User: How does a binder grip a site made largely of loops, where greasy side chains lie among charged and polar ones? The target is a DUF2267 domain-containing protein from Rhodobacterales, and the design is a 90-residue minibinder.

Target: MPMPWTFRHPGKEWTAFLDDIREIMDTPSSNVAYTAAEGVFAAFRARLSIQTALDFAQVLPSVPRALFVQGWRVADPLPWAGPDDYLAEVRALRADHNFVSDNAVEAVSYALHRALRPGDLDRALARIGPEAQAFWRLEGYAPEDLAPGIR

Starting binder: NPELAKVRAQKPIVYAIMRIIKKRIDRLKAELARLKKKKKGGGDNDPEIQRIQAMIDQLKPILNVLLVYQDYLEDLEEELEEELEEEENQ

Co-folded model of the target and the binder:
Amino acid sequence: MPMPWTFRHPGKEWTAFLDDIREIMDTPSSNVAYTAAEGVFAAFRARLSIQTALDFAQVLPSVPRALFVQGWRVADPLPWAGPDDYLAEVRALRADHNFVSDNAVEAVSYALHRALRPGDLDRALARIGPEAQAFWRLEGYAPEDLAPGIR
Amino acid sequence: NPELAKVRAQKPIVYAIMRIIKKRIDRLKAELARLKKKKKGGGDNDPEIQRIQAMIDQLKPILNVLLVYQDYLEDLEEELEEELEEEENQ
């Protein structure tokens, strides 16, 4: 059986994912991009039941999938909130050493859309519901801007 | 390990400088937003708005250099910690 791309080339996918985050956040730092991804995934995961989180993780590339479940402690889902609340949760992560920009959720969403086949993220979010769709929604991007760079 | 000690001593100093610069940029951005709200037409050609934007543009490259240097210190610390662990296991 052929090994999937995300297991053959995890380093290339991860580098491209961080590069996309850095571009949108206008930062040279991979650690800032990593912190944004970690915080945004944690904020989103916190709103999902265990089964829904596992189903969502299945659509992710291998390294983002590992980050999505990293440090996860099972708890009842938090209520959905708004963009300012999600950003505050991202910035609370290692707060004294966190230099994430205000557009962190947008940046991670841009990178995630581009890391998947066209429409795969949107279909996964539609199965979860409108609040999940709203969490990742991008405004002002043309479809070609969201096309995968290396797939 | 004296190199590891030097890296560990530098990290909090670099972070402190980065936080100071970030705080100033954030204050300038807040002032810029307030001025744009007061000015008709958004204030794109307003000299005061242009001056504040120029101050932000001068500070951003400094912060970016420090962010790159901080990433280097994190990588170097990890390398030195791995070397020390290997020496202790011999």
């Amino acid at each position: 059986m052929p090994m999937p791309w995300t297991f053959r080339h995890p380093g290339k996918e991860w580098t491209a994912f961080l590069d996309d985050i850095r571009e949108i956040m206008d930062t040279p730092s991979s650690n800032v991009a990593y912190t944004a991804a970690e915080g945004v995934f944690a904020a989103f995961r916190a709103r999902l039941s265990i089964q829904t989180a596992l189903d969502f993780a299945q659509v992710l590339p291998s390294v983002p999938r590992a980050l999505f479940v990293q440090g996860w402690r099972v708890a009842d889902p938090l209520p959905w909130a708004g963009p300012d609340d999600y950003l505050a949760e991202v910035r609370a992560l290692r707060a004294d050493h966190n230099f994430v920009s205000d557009n962190a959720v947008e940046a991670v969403s841009y990178a995630l859309h581009r890391a998947l086949r066209p429409g795969d993220l949107d279909r996964a979010l539609a199965r979860i519901g409108p609040e999940a769709q709203a969490f990742w929604r991008l405004e002002g991007y043309a479809p070609e801007d969201l096309a995968p760079g290396i797939r | 390990n004296p190199e590891l000690a030097k890296v560990r001593a530098q990290k909090p100093i670099v972070y402190a400088i980065m936080r100071i610069i970030k705080k100033r940029i954030d204050r300038l951005k807040a002032e810029l937003a307030r001025l744009k709200k007061k000015k008709k037409g958004g204030g794109d050609n307003d000299p005061e708005i242009q001056r504040i934007q120029a101050m932000i543009d001068q500070l951003k490259p400094i912060l970016n250099v420090l962010l790159v240097y901080q990433d280097y210190l994190e990588d170097l610390e990890e390398e030195l910690e791995e070397e020390l662990e290997e020496e202790e296991n011999q």

Advisor: It has to cover the nonpolar patches while giving buried polar groups partners to replace water. Every structure and outcome here is computed, and nothing is measured.

On the binder's first helix, Tyr15, Met18, Arg19 and Lys22 surround the target's Phe99. Tyr15 also touches His97, and Arg19 hydrogen-bonds to the Asp96 backbone. On its second helix, Asn64, Leu67 and Val68 cover the target's Pro28, while Asp71 hydrogen-bonds to Ser29, Asn31 and the Ser30 backbone.

User: Each step builds on the best design so far. What does R19P/D71A do?

Advisor: The variant is far less likely to bind, by the model, and has no reliable docking position. Neither replacement can make the side-chain hydrogen bonds of binder Arg19 and Asp71, and proline may also distort the helix.

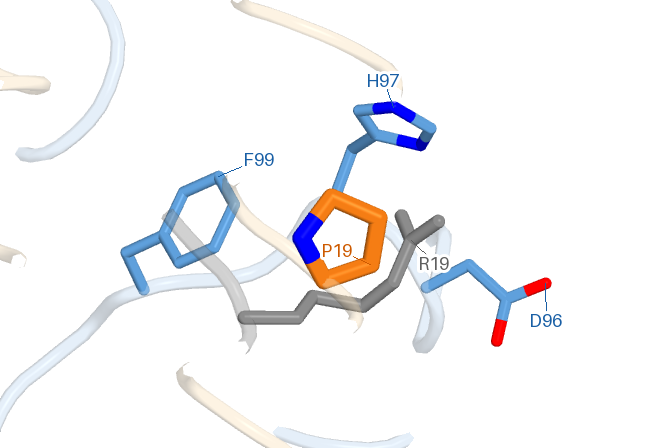
R19P near target Asp96, His97 and Phe99, with the old side chain gray, the new one orange and target residues blue. Only one of the repeated predictions is pictured each time, with dashes for its possible hydrogen bonds; the description keeps to bonds found in a majority of the models.

User: And R19M/D71N?

Advisor: It ranks far lower. Binder Met19 touches target Asp96 and Phe99 but loses the backbone hydrogen bond. Asn71 still bonds to Ser29 and Asn31, though no longer to Ser30. A new salt bridge from binder Asp26 to target Arg91 apparently cannot compensate.

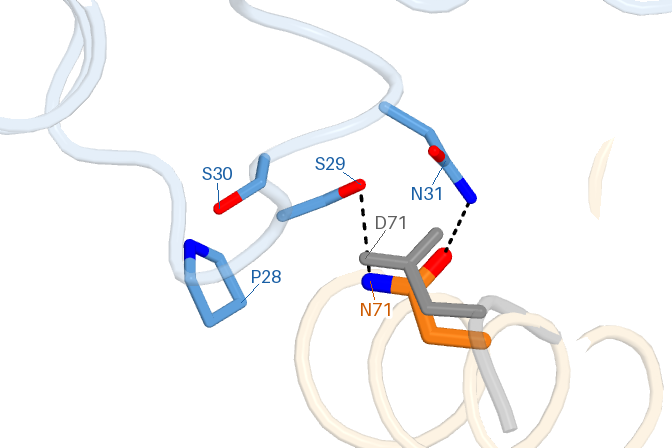
D71N beside target Pro28, Ser29, Ser30 and Asn31.

User: What about P12E/N64D?

Advisor: This pair is expected to enhance affinity and becomes the best design so far. Binder Pro12 had no lasting contact, whereas Glu12 hydrogen-bonds to target His97. Asp64 rests on Pro28 as asparagine did, and binder Lys60 gains a bond to the target's Asp26 backbone. The added bonds plausibly help, but neither mutation can take sole credit.

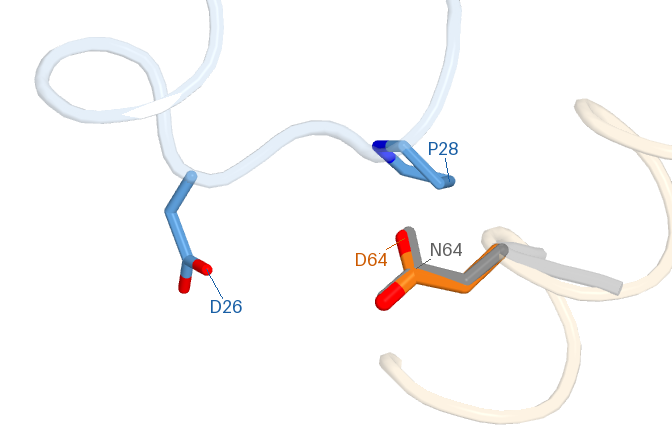
N64D beside target Asp26 and Pro28.

User: How does Y15H/D71Q fare?

Advisor: It ranks much lower, and the model cannot place it with confidence. Histidine offers target His97 and Phe99 a smaller, more polar ring than tyrosine. Glutamine is longer than aspartate and uncharged, so it may fit Ser29 and Asn31 poorly.

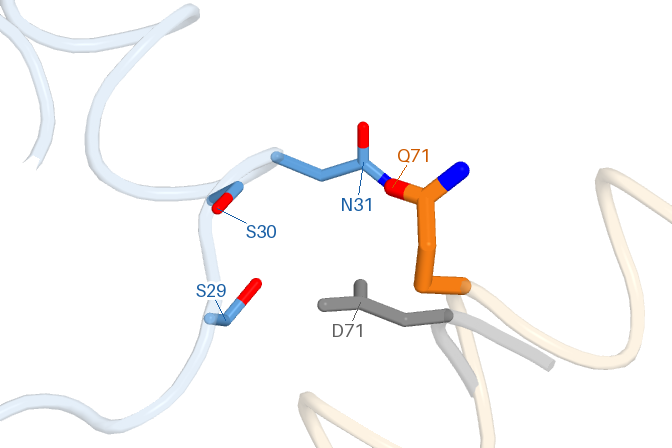
D71Q laid onto the earlier design's pose, near target Ser29, Ser30 and Asn31.

User: What happens with E12Q/Y15F?

Advisor: These mutations are expected to reduce affinity. Binder Phe15 keeps tyrosine's contacts with target His97 and Phe99, but Gln12 only grazes His97, where glutamate made a hydrogen bond. That lost bond is the likelier cause.

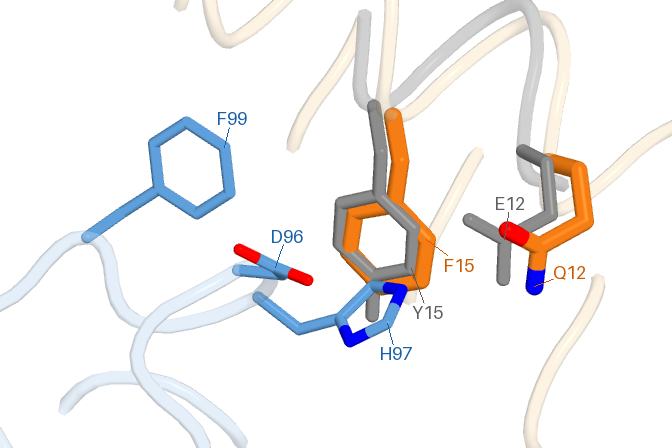
Y15F and E12Q near target Asp96, His97 and Phe99.

User: And K60Q/L67V, on the second helix?

Advisor: By the model, binding becomes far less likely. Binder Lys60 had a salt bridge and a backbone hydrogen bond with target Asp26, and neutral glutamine keeps neither. Val67 still meets Pro28 and Ser29 but, being shorter than leucine, misses Phe99. Either loss could matter.

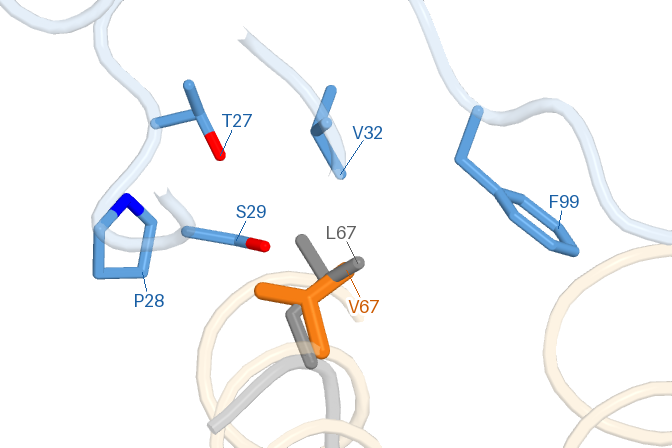
L67V among target Thr27, Pro28, Ser29, Val32 and Phe99.

User: What does Y15F/M18A give?

Advisor: It ranks about level, so it is not carried forward. Binder Phe15 again lies against target His97 and Phe99, and even small Ala18 touches Phe99. Leu67 slips off Pro28 and Ser29, while Lys60 settles against target Asp26. The tyrosine hydroxyl seems dispensable, which points further to E12Q in the earlier decline.

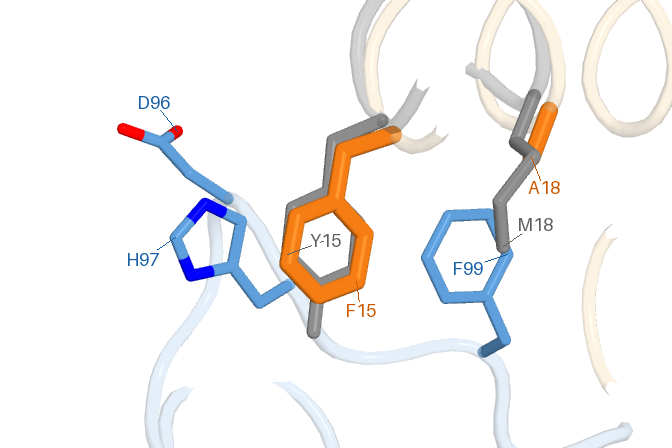
Y15F and M18A near target Asp96, His97 and Phe99.

User: How about Y15E/K60Y?

Advisor: Affinity is expected to fall sharply, and no dependable complex emerges. Glutamate puts a charge where the binder's ring covered target His97 and Phe99, and tyrosine cannot replace lysine's salt bridge to target Asp26. Both changes could contribute.

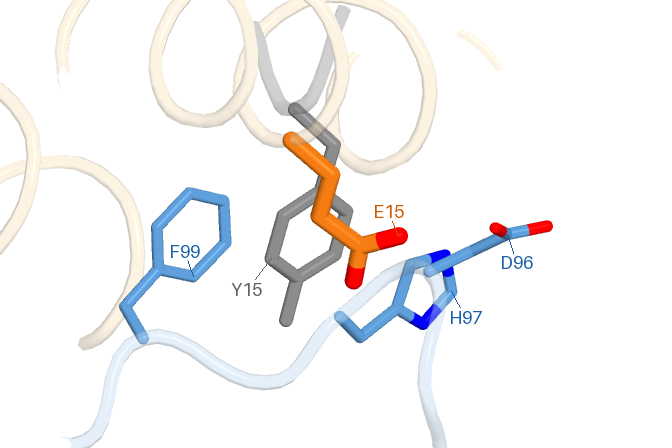
Y15E laid onto the earlier design's pose, near target Asp96, His97 and Phe99.

User: And E12K/M18R?

Advisor: This variant ranks far lower, with its placement uncertain. Lysine reverses the charge of the binder residue that bonded to target His97. Arginine brings a charge to methionine's nonpolar contact with Phe99, where burying it would probably be costly.

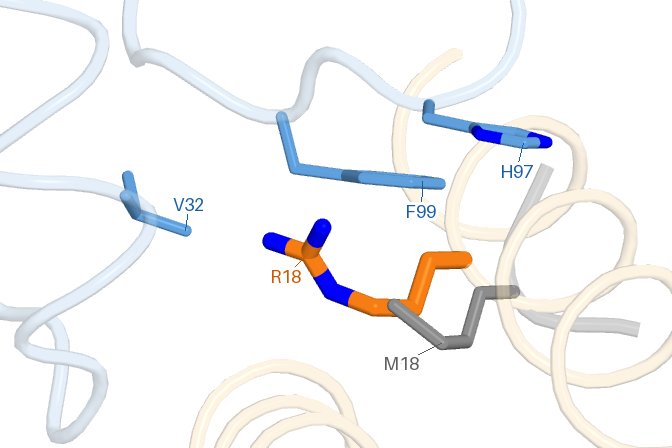
M18R laid onto the earlier design's pose, near target Val32, His97 and Phe99.

User: What comes of M18W/D64W?

Advisor: The design is less likely to bind, by the model. Binder Trp18 keeps contact with target Phe99, and Trp64 reaches Thr27 as well as Pro28. Binder Gln70 now meets Phe99, and Glu74 and Asp75 bond to Asn31, but Arg19 loses its hold on Asp96 and Phe99. The bulky rings may shift the binder, trading useful contacts for poorer ones.

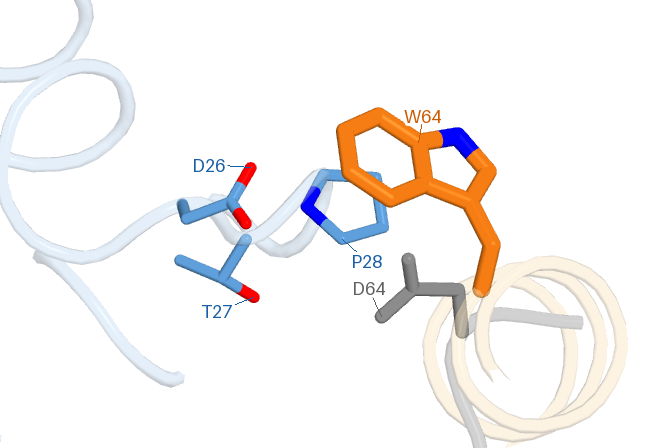
D64W beside target Asp26, Thr27 and Pro28.

User: What about R19E/L67I?

Advisor: It ranks much lower and yields no trustworthy arrangement. Unlike binder Arg19, glutamate cannot donate a side-chain hydrogen bond to the target's Asp96 backbone, and that aspartate may repel it. Isoleucine branches nearer the backbone than leucine and may fit worse among Pro28, Ser29 and Phe99.

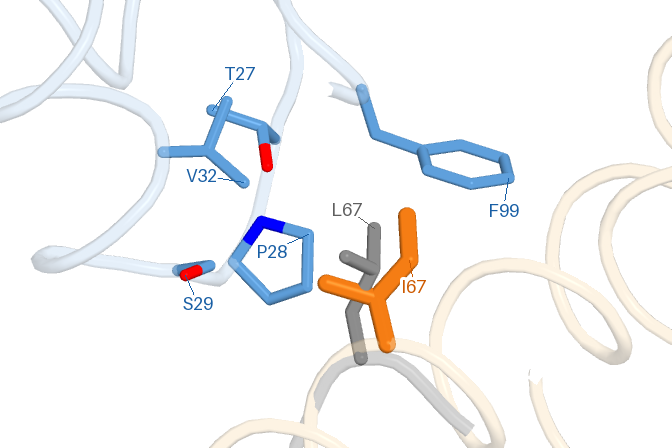
L67I near target Thr27, Pro28, Ser29, Val32 and Phe99.

User: And Y15K/D64S?

Advisor: A large drop in affinity is expected, and the binder's position is left unresolved. Lysine replaces the ring against target His97 and Phe99, while serine offers Pro28 less surface than aspartate. Losing that ring again accompanies a steep fall, though always alongside another mutation.

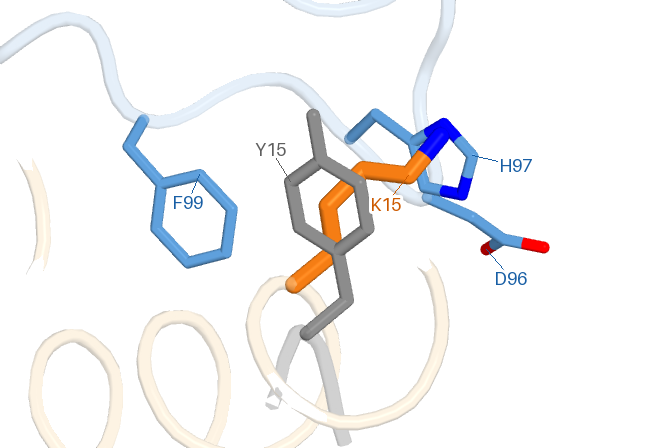
Y15K laid onto the earlier design's pose, near target Asp96, His97 and Phe99.

User: What does I52V/D75E do?

Advisor: The ranking is essentially unchanged, and the best design so far stays. Both mutations are conservative, and neither of these second-helix positions makes lasting contact with the target before or after.

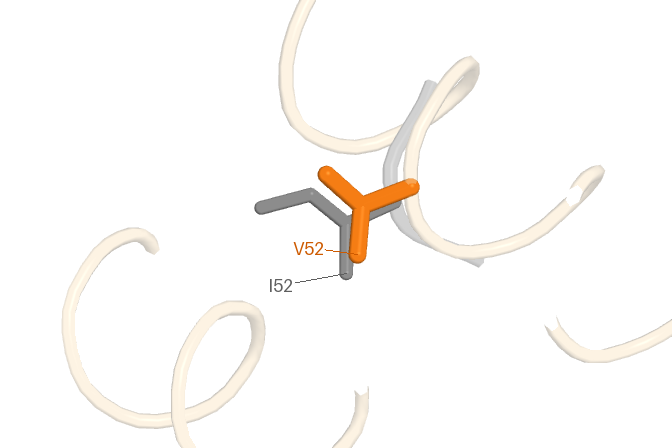
I52V, with no target residue close enough to be drawn.

User: How does I17P/K22F fare?

Advisor: It is more likely to bind, by the model, and becomes the best design so far. Binder Lys22 touched target Phe99 but sat near the likewise positive Arg91. Phe22 removes that repulsion and covers both Phe99 and Val100. Binder Asp26 gains a salt bridge to Arg91, despite nearing the target's negative Asp102, and Lys60 nestles against the target's own Asp26.

Position 17 has no lasting target contact with either side chain. K22F therefore looks the likelier contributor, although proline could reshape the helix.

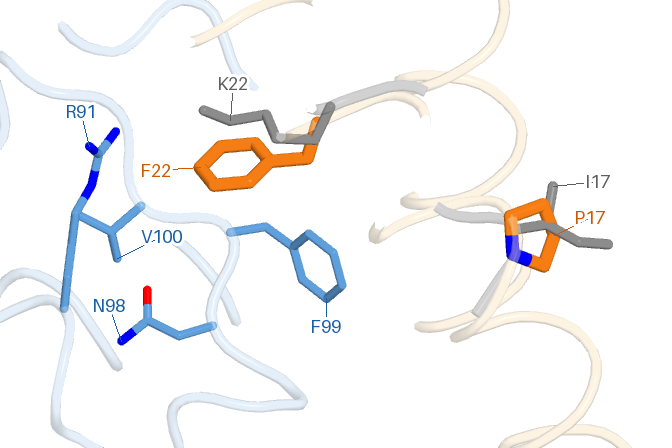
K22F and I17P, with target Arg91, Asn98, Phe99 and Val100.

User: And E12Q/F22L?

Advisor: This ranks far lower. Binder Leu22 keeps target Phe99 but loses Val100. Glu12 was by now only brushing His97, and Gln12 makes no lasting contact. The lost ring is a plausible cause, but E12Q also featured in an earlier decline.

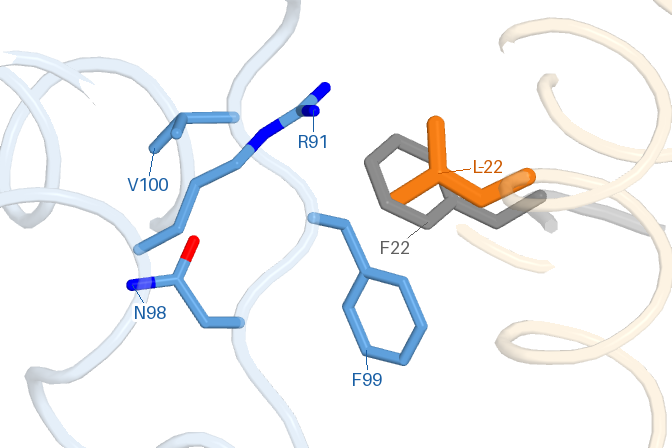
F22L beside target Arg91, Asn98, Phe99 and Val100.

User: Which design is best overall, and what does this target want?

Advisor: The best carries P12E/I17P/K22F/N64D. It ranks higher than the start, and its predicted interface is confident.

Final binder: NPELAKVRAQKEIVYAPMRIIFKRIDRLKAELARLKKKKKGGGDNDPEIQRIQAMIDQLKPILDVLLVYQDYLEDLEEELEEELEEEENQ

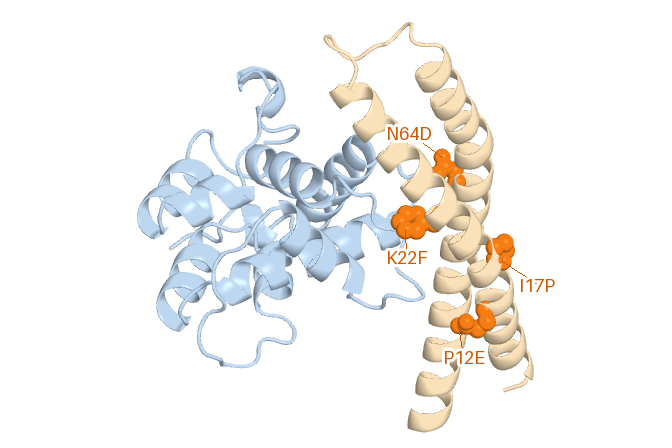
The whole final complex, with the target pale blue, the binder pale orange and side chains that differ from the start as orange spheres.

The predictions favor nonpolar cover for target Phe99: an aromatic ring at binder position 15, phenylalanine at 22 that also reaches Val100, and leucine at 67 spanning across to Pro28. Position 18 accepts methionine or alanine, while Asp64 and Val68 complete the cover of Pro28.

Around that core, they favor binder Arg19 for the target's Asp96 backbone, Lys60 for target Asp26, and Asp71 for Ser29, Ser30 and Asn31. Binder Asp26 pairs with target Arg91, and glutamate is preferred at 12, although its contact with His97 fades.

Because mutations came in pairs, individual preferences remain inferences. The predictions argue against charges at binder positions 15 and 18, tryptophans together at 18 and 64, shorter or β-branched side chains at 67, and replacing Arg19, Lys60 or Asp71, even with close relatives.